Q: A tyrosine on the target, a CHY-type domain-containing protein from Lactobacillales, lies against the last residue of this minibinder.

Target: MPNDEKINGLLVDDESRCQHYHTELDIVALKCFQCQKYYACYQCHDSLEDHKFRAYPCQLKEDKVLICGVCRHEMTIEEYQEAVACPNCHSSFNPACSKHYDIYFAK

Starting binder: QSEELRRNGEELRRLLNGLSPAERAQFPDEALTALRELIENPENMRAFVRAHKAMNAAGLYQRHPRFLRAMKKFPFGK

Predicted structure:
């Protein structure tokens, strides 16, 4: 059963793809530290909110910060950064998201 | 961006050409084909997706982590 967590964004499909990122690999949503809500990407967040996406502190190692759009499995930052696919449903993640880690995760 | 994509393709080409015969034998034909397509067309997001899925399905990133690091440099992610 999928959990009730909402994935916010612009033209978001059932698996967290949005108008900005829509390949079959683009299935992860990310939590803004300020809002404490999941967004399909930082551009979706910045379009919907009156502030810029707030990077989540990496020091909060037990917090769930990412969600798989396919199966709604939630992950810590470390679990996500060490994965090429969802550890629960095995759907492939987009490895190129690492270029934006500074937007999503604060050292 | 086109210079970045060219560099990304060149890095993958170097990694593939640098494999020993024994290492290359570990790559299924699907993975080699997908990697060569991406190397020749680094701007093609579908080629990127195909190459990543083939590498992941074959378990090749654990044995060849430099390929994963090269894939992470492409500008296609959230």
């Amino acid at each position: 059963m999928p959990n009730d967590e909402k994935i916010n964004g612009l033209l978001v499909d059932d698996e967290s793809r949005c108008q900005h990122y829509h390949t079959e690999l683009d299935i992860v949503a990310l939590k803004c530290f300020q809002c404490q809500k999941y967004y399909a990407c930082y551009q979706c967040h910045d379009s919907l909110e009156d502030h810029k996406f707030r990077a989540y502190p990496c020091q909060l190692k037990e917090d769930k910060v990412l969600i798989c759009g396919v199966c709604r499995h939630e992950m810590t930052i470390e679990e996500y950064q060490e994965a090429v696919a969802c550890p629960n449903c095995h759907s492939s993640f987009n490895p190129a998201c690492s270029k934006h880690y500074d937007i999503y995760f604060a050292k | 961006q086109s210079e970045e994509l060219r560099r990304n393709g060149e890095e993958l080409r170097r990694l593939l050409n640098g494999l020993s015969p024994a290492e290359r034998a570990q790559f299924p034909d699907e993975a080699l084909t997908a990697l060569r397509e991406l190397i020749e067309n680094p701007e093609n997001m579908r080629a990127f997706v195909r190459a990543h899925k083939a590498m992941n399905a074959a378990g090749l990133y654990q044995r060849h982590p430099r390929f994963l690091r090269a894939m992470k440099k492409f500008p296609f992610g959230k």

How are swaps judged?

A: Each variant is compared with the baseline, the best design so far. Structures and binding effects alike are computed, not measured. Residues belong to the binder unless assigned to the target.

Q: Loop residue Gly77 hydrogen-bonds through its backbone to target His100. True or false: tyrosine in its place boosts predicted affinity.

A: False; it goes down, and no reliable pose emerges. This loop may need glycine's smallness or flexibility.

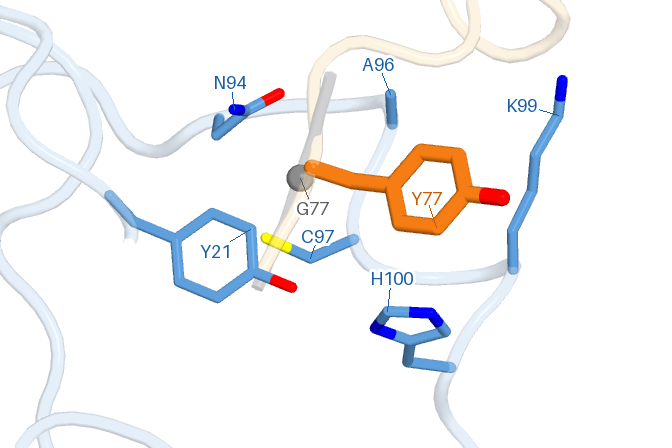
Tyrosine (orange) in place of Gly77 (gray), with target Tyr21 and His100 (blue). Here and below, any dashes link polar atoms that lie close in one sampled model; a bond that most other predictions lack is treated as absent in the text.

Q: His52, on helix 4, touches target Leu25 and Pro95 and hydrogen-bonds to target Phe93's backbone; loop residue Gln62 has no lasting contact. What is predicted for threonine in place of His52 plus glutamate in place of Gln62?

A: Improvement. It is large, and this becomes the baseline. Thr52 keeps the packing without the bond, Glu62 stays unengaged, and Asn56 gains hydrogen bonds to target Val84 and Ser92. Threonine may let the helix settle closer, though neither swap is isolated.

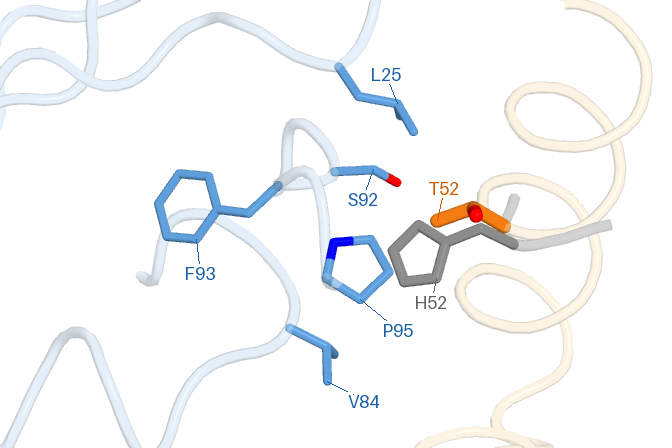
Threonine in place of His52, with target Leu25, Phe93 and Pro95.

Q: Lys53, on helix 4, forms a salt bridge with target Glu24. Does leucine in its place reduce modelled binding?

A: No, it increases it, and the swap stays. Leu53 rests against target Leu25, while Met45 reaches target Thr23. Hydrophobic contact seems worth more here than the charge pair.

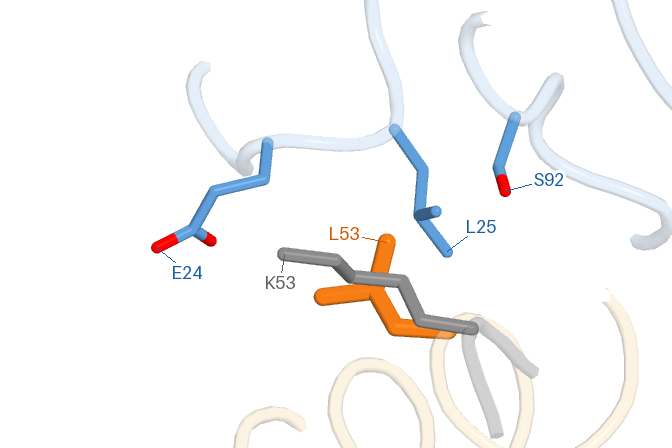
Leucine in place of Lys53, with target Glu24 and Leu25.

Q: Glu40, on helix 3, lacks steady contact; Asn56, on helix 4, holds target Val84 and Ser92. True or false: glycine in place of Glu40 plus serine in place of Asn56 boosts predicted affinity.

A: False; it drops. Ser56 keeps only the bond to target Ser92. Serine may be too short, or glycine may loosen helix 3.

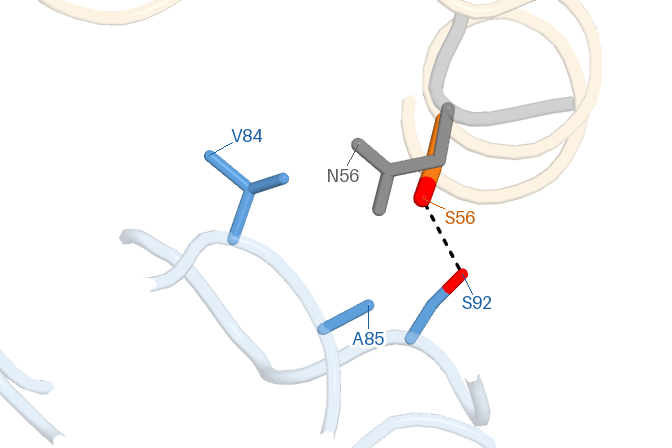
Serine in place of Asn56, with target Val84 and Ser92.

Q: Next come aspartate in place of Ser2, threonine in place of Val49 and glycine in place of Ala58. Of these helical residues, only Val49 engages the target, at Thr23, Glu24 and Leu25. The prediction?

A: Decline. Thr49 touches only target Leu25, and Met45 leaves target Thr23. Glycine might also destabilize helix 4, so the cause is unclear.

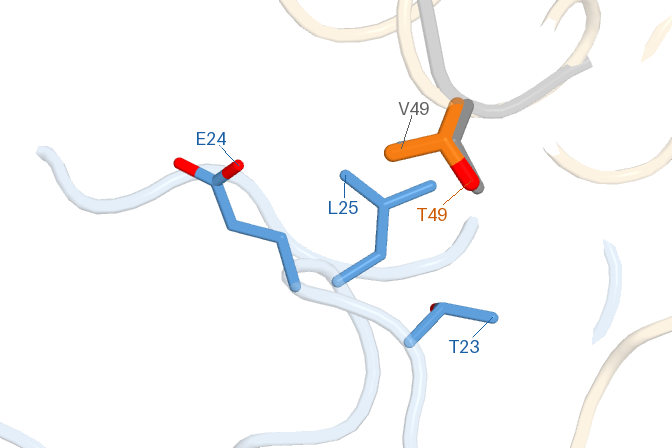
Threonine in place of Val49, with target Thr23, Glu24 and Leu25.

Q: Terminal Lys78 nestles among target Tyr21, Cys41 and Cys97, hydrogen-bonding to the target backbone at Ser16, Asp26, Val28 and Ala40. Does leucine in its place, with phenylalanine in place of Val49, reduce predicted binding?

A: Yes, sharply, leaving no dependable pose. Leucine cannot make those bonds, and phenylalanine may crowd the target.

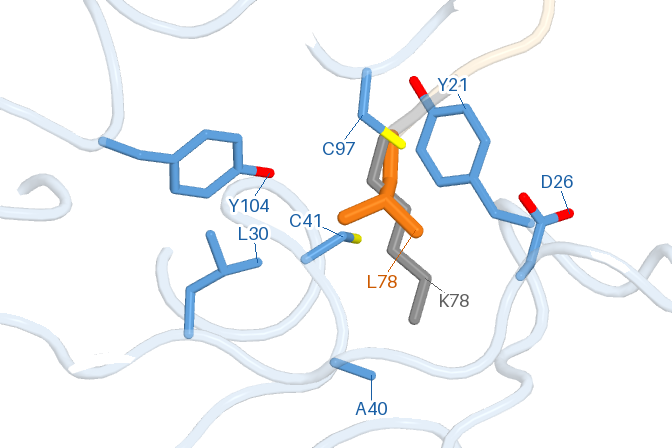
Leucine in place of Lys78, with target Tyr21, Asp26 and Ala40.

Q: Glu4, on helix 1, forms a salt bridge with target Lys99. True or false: glutamine in its place raises computed affinity.

A: False; it falls. Gln4 loses the contact, probably because it lacks the charge.

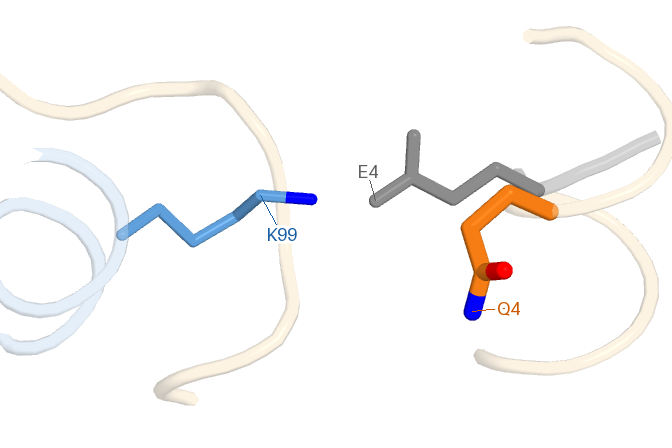
Glutamine in place of Glu4, with target Lys99.

Q: Arg46, on helix 4, has no regular target partner. A verdict on the predicted effect of lysine in its place?

A: None. Lysine finds no partner either, and the baseline stands.

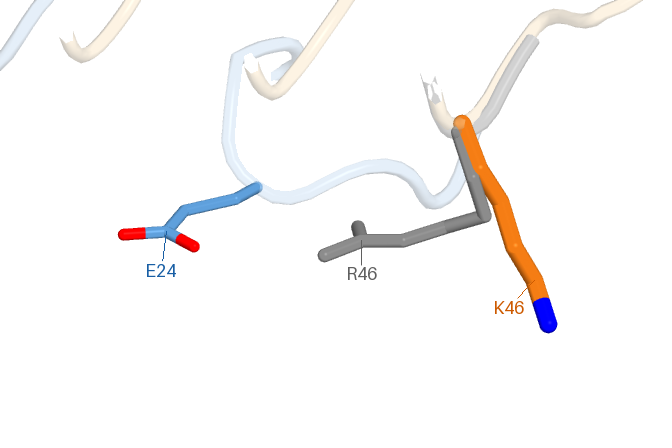
Lysine in place of Arg46, with target Glu24.

Q: Does valine in place of the pocket-bound Lys78, alone, reduce modelled binding?

A: Yes, greatly. Valine still touches target Tyr21, Cys41 and Cys97, but the bonds to the target backbone vanish. The pocket apparently wants an ammonium group reaching its carbonyl oxygens.

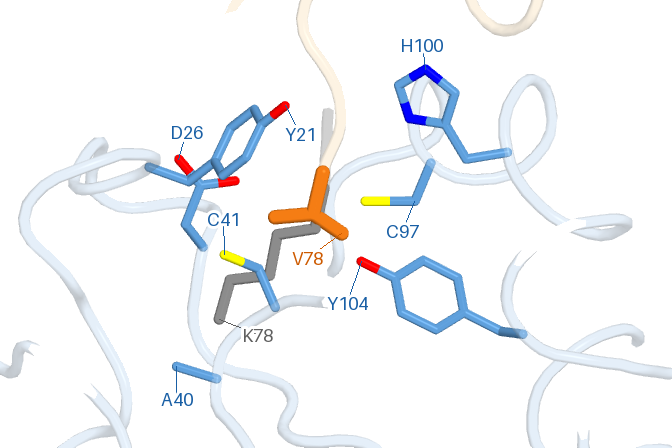
Valine in place of Lys78, with target Tyr21, Cys41 and Cys97.

Q: Thr52 touches target Leu25 and Pro95; Lys72, on helix 5, meets target Pro95 and Ser98; Gly77 bonds to target His100. True or false: isoleucine, arginine and serine in their respective places boost predicted affinity.

A: False; it plunges, with no trustworthy pose. Crowding at 52 or 77 is plausible, but the swaps cannot be separated.

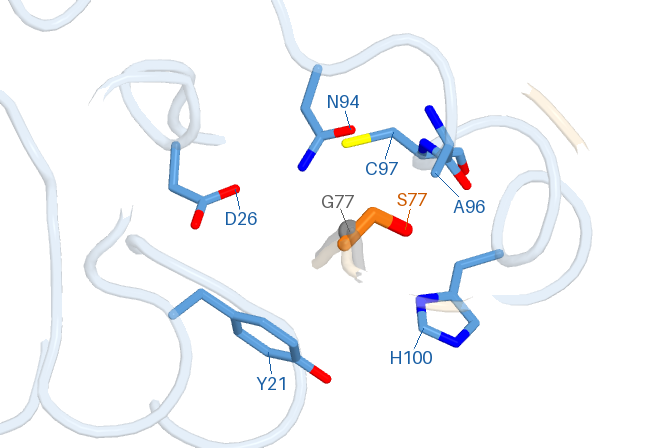
Serine in place of Gly77, with target Tyr21 and His100.

Q: What is the computed effect of glutamate in place of the unengaged Arg46?

A: None. Glu46 also lacks steady contact, so charge seems unimportant here. Arginine stays.

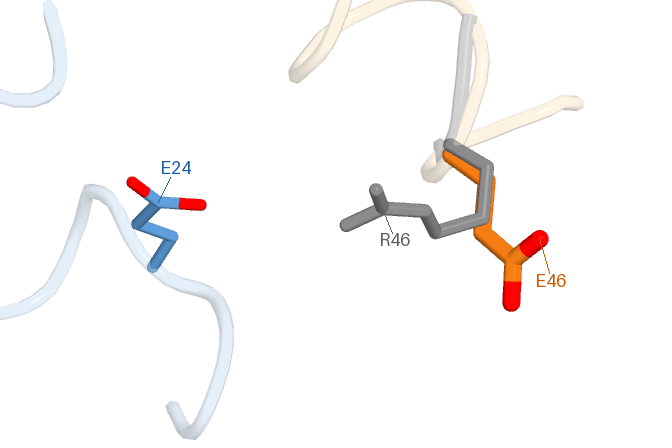
Glutamate in place of Arg46, with target Glu24.

Q: Phe48, on helix 4, covers target Leu25, Pro95 and Ala96. Does isoleucine in its place, with arginine in place of Lys72 beside target Ser98, reduce predicted binding?

A: Yes, severely. Ile48 loses its hold, whereas Arg72 keeps lysine's contacts and adds a bond to target Gln81's backbone. The missing ring is the likelier cause, though not isolated.

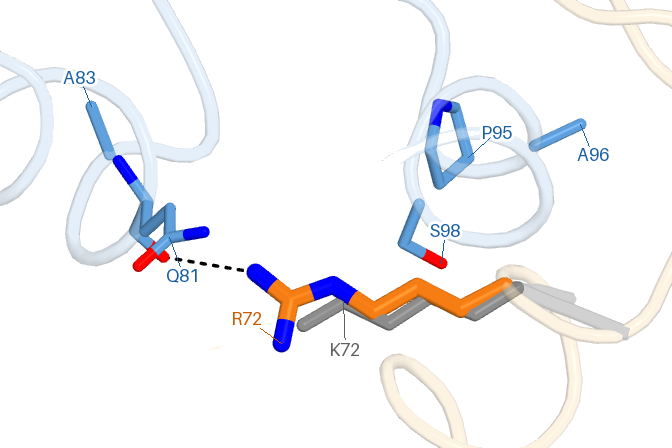
Arginine in place of Lys72, with target Gln81, Pro95 and Ser98.

Q: True or false: leucine in place of Glu4, target Lys99's partner, boosts expected affinity.

A: False; it goes down. Leucine only grazes that lysine, again suggesting that the charge matters.

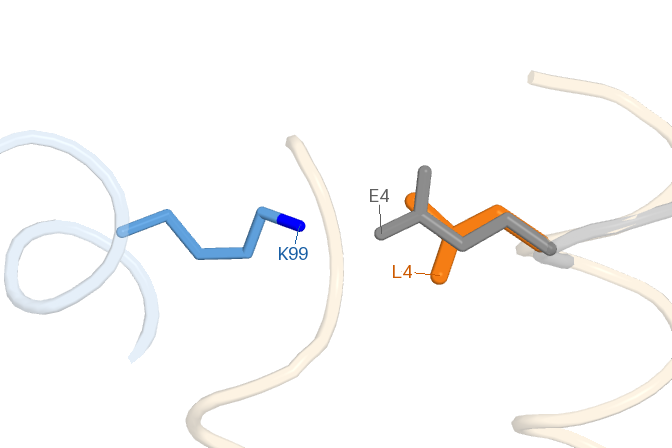
Leucine in place of Glu4, with target Lys99.

Q: Leu53 touches target Leu25, and loop residue Phe76 bonds through its backbone to target Asn94. A verdict on the prediction with methionine in place of Leu53 and valine in place of Phe76?

A: Decline. It is steep, although both contacts survive and Met53 adds target Glu24. Met45 and Phe48 lose target Thr23 and Ala96 respectively, which hardly explains so large a drop.

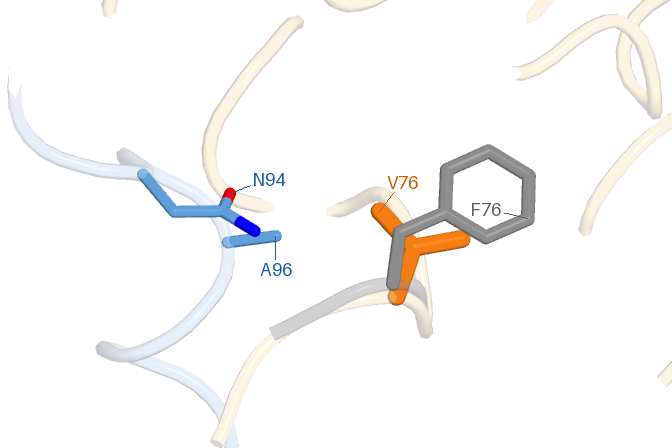
Valine in place of Phe76, with target Asn94 and Ala96.

Q: Does arginine in place of Asn56, which bonds to target Val84 and Ser92, reduce modelled binding?

A: Yes, it does. Arginine bonds to target Ser92 and the backbone of target His90 but, like serine, abandons target Val84. Asparagine's length seems to fit best.

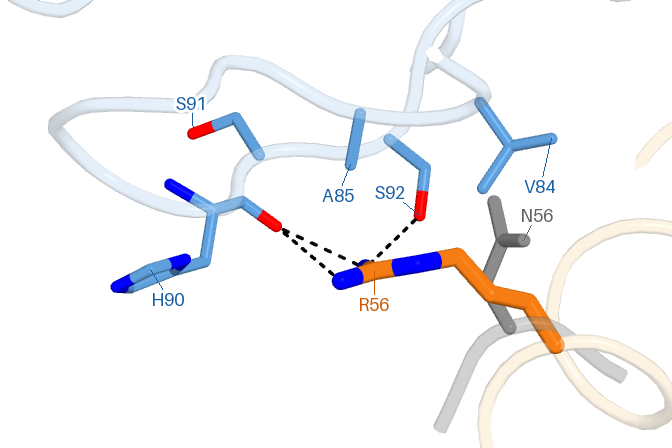
Arginine in place of Asn56, with target Val84, His90 and Ser92.

Q: True or false: phenylalanine in place of Thr52, against target Leu25 and Pro95, boosts predicted affinity.

A: False; it falls a long way. The ring adds target Val84, but Tyr61, Lys72 and Lys78 lose packing against target Val84, Ser98 and Cys97 respectively. Bulk here probably displaces other contacts.

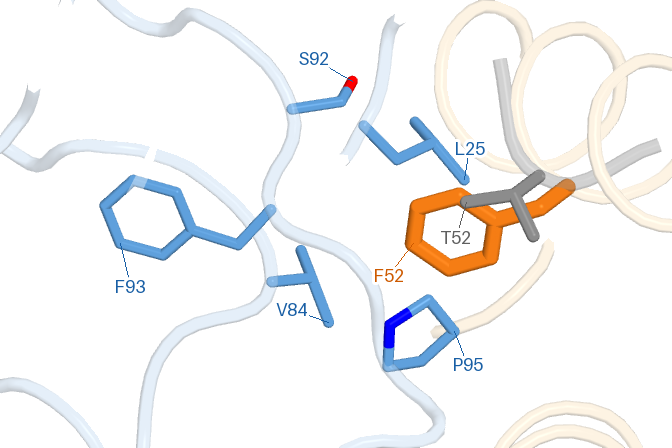
Phenylalanine in place of Thr52, with target Leu25, Val84 and Pro95.

Q: Loop residue Phe74 just brushes target Ala96 and Lys99. What is predicted for arginine in its place?

A: Decline. Arginine brushes the same pair, so contacts explain little. Repulsion from target Lys99 is possible.

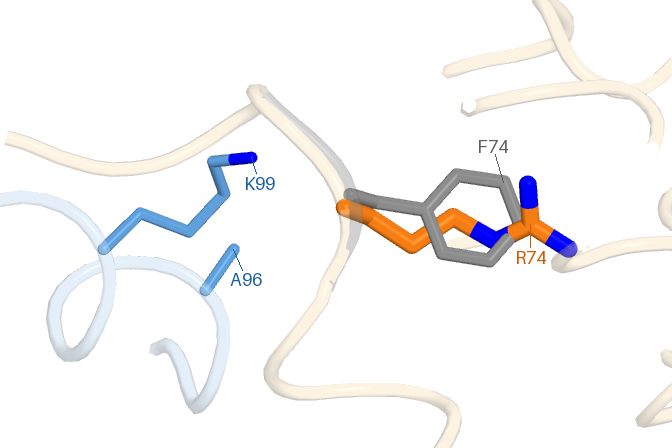
Arginine in place of Phe74, with target Ala96 and Lys99.

Q: On helix 4, Met45 touches target Thr23, and Val49 spans target Thr23 to Leu25; loop residue Tyr61 meets target Val84. Do glutamate, threonine and phenylalanine in their respective places reduce predicted binding?

A: No, they increase it, giving a new baseline. Glu45 and Phe61 keep the old contacts, Thr49 retains only target Leu25, and Asn56 adds packing against target Ser92. Since Glu45 lies near the like-charged target Asp26, the gain is hard to explain, and no single swap earns the credit.

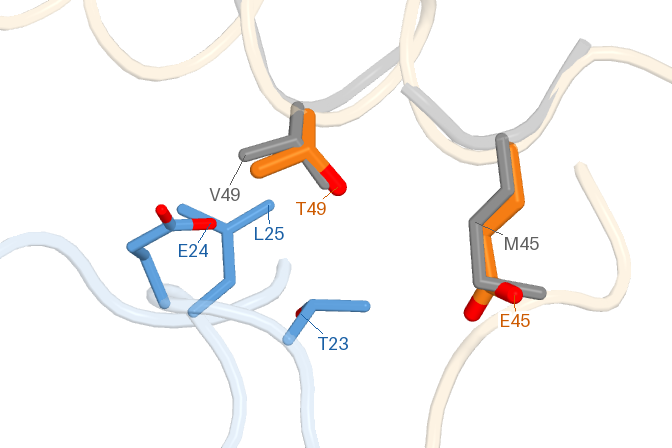
Threonine in place of Val49 and glutamate in place of Met45, with target Thr23 and Leu25.

Q: Which design is best overall?

A: That variant, predicted to bind far better than the start, with a confidently modelled interface. It carries Glu45, Thr49, Thr52, Leu53, Phe61 and Glu62.

Final binder: QSEELRRNGEELRRLLNGLSPAERAQFPDEALTALRELIENPENERAFTRATLAMNAAGLFERHPRFLRAMKKFPFGK

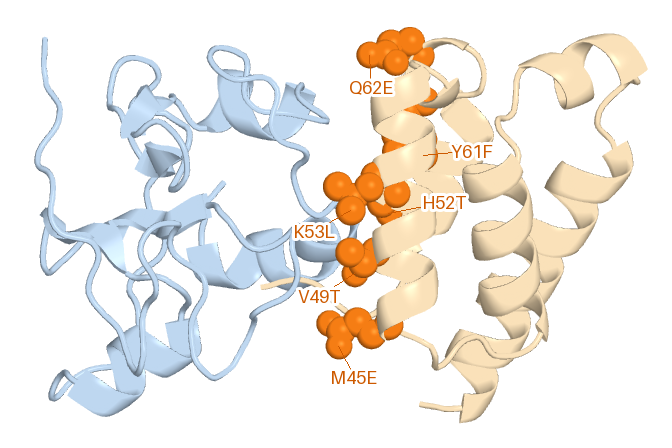
The final complex, with the target pale blue, the binder pale orange and changed side chains as orange spheres.

Q: What does this target want from a binder?

A: The predictions favor lysine at 78, bonding to the target backbone within its pocket, preceded by glycine at 77. Around target Leu25 and Pro95, they favor an aromatic ring at 48, compact threonine at 52 and hydrophobic leucine at 53. Asparagine at 56 bridges target Val84 and Ser92, and glutamate at 4 pairs with target Lys99. Phenylalanine seems worth keeping at 74 and 76, though the evidence for 48 and 76 comes from combined swaps. Position 46 tolerates either charge. The predictions disfavor bulk at 52 or 77, shorter or longer side chains at 56, neutral ones at 4 and hydrophobic replacements at 78.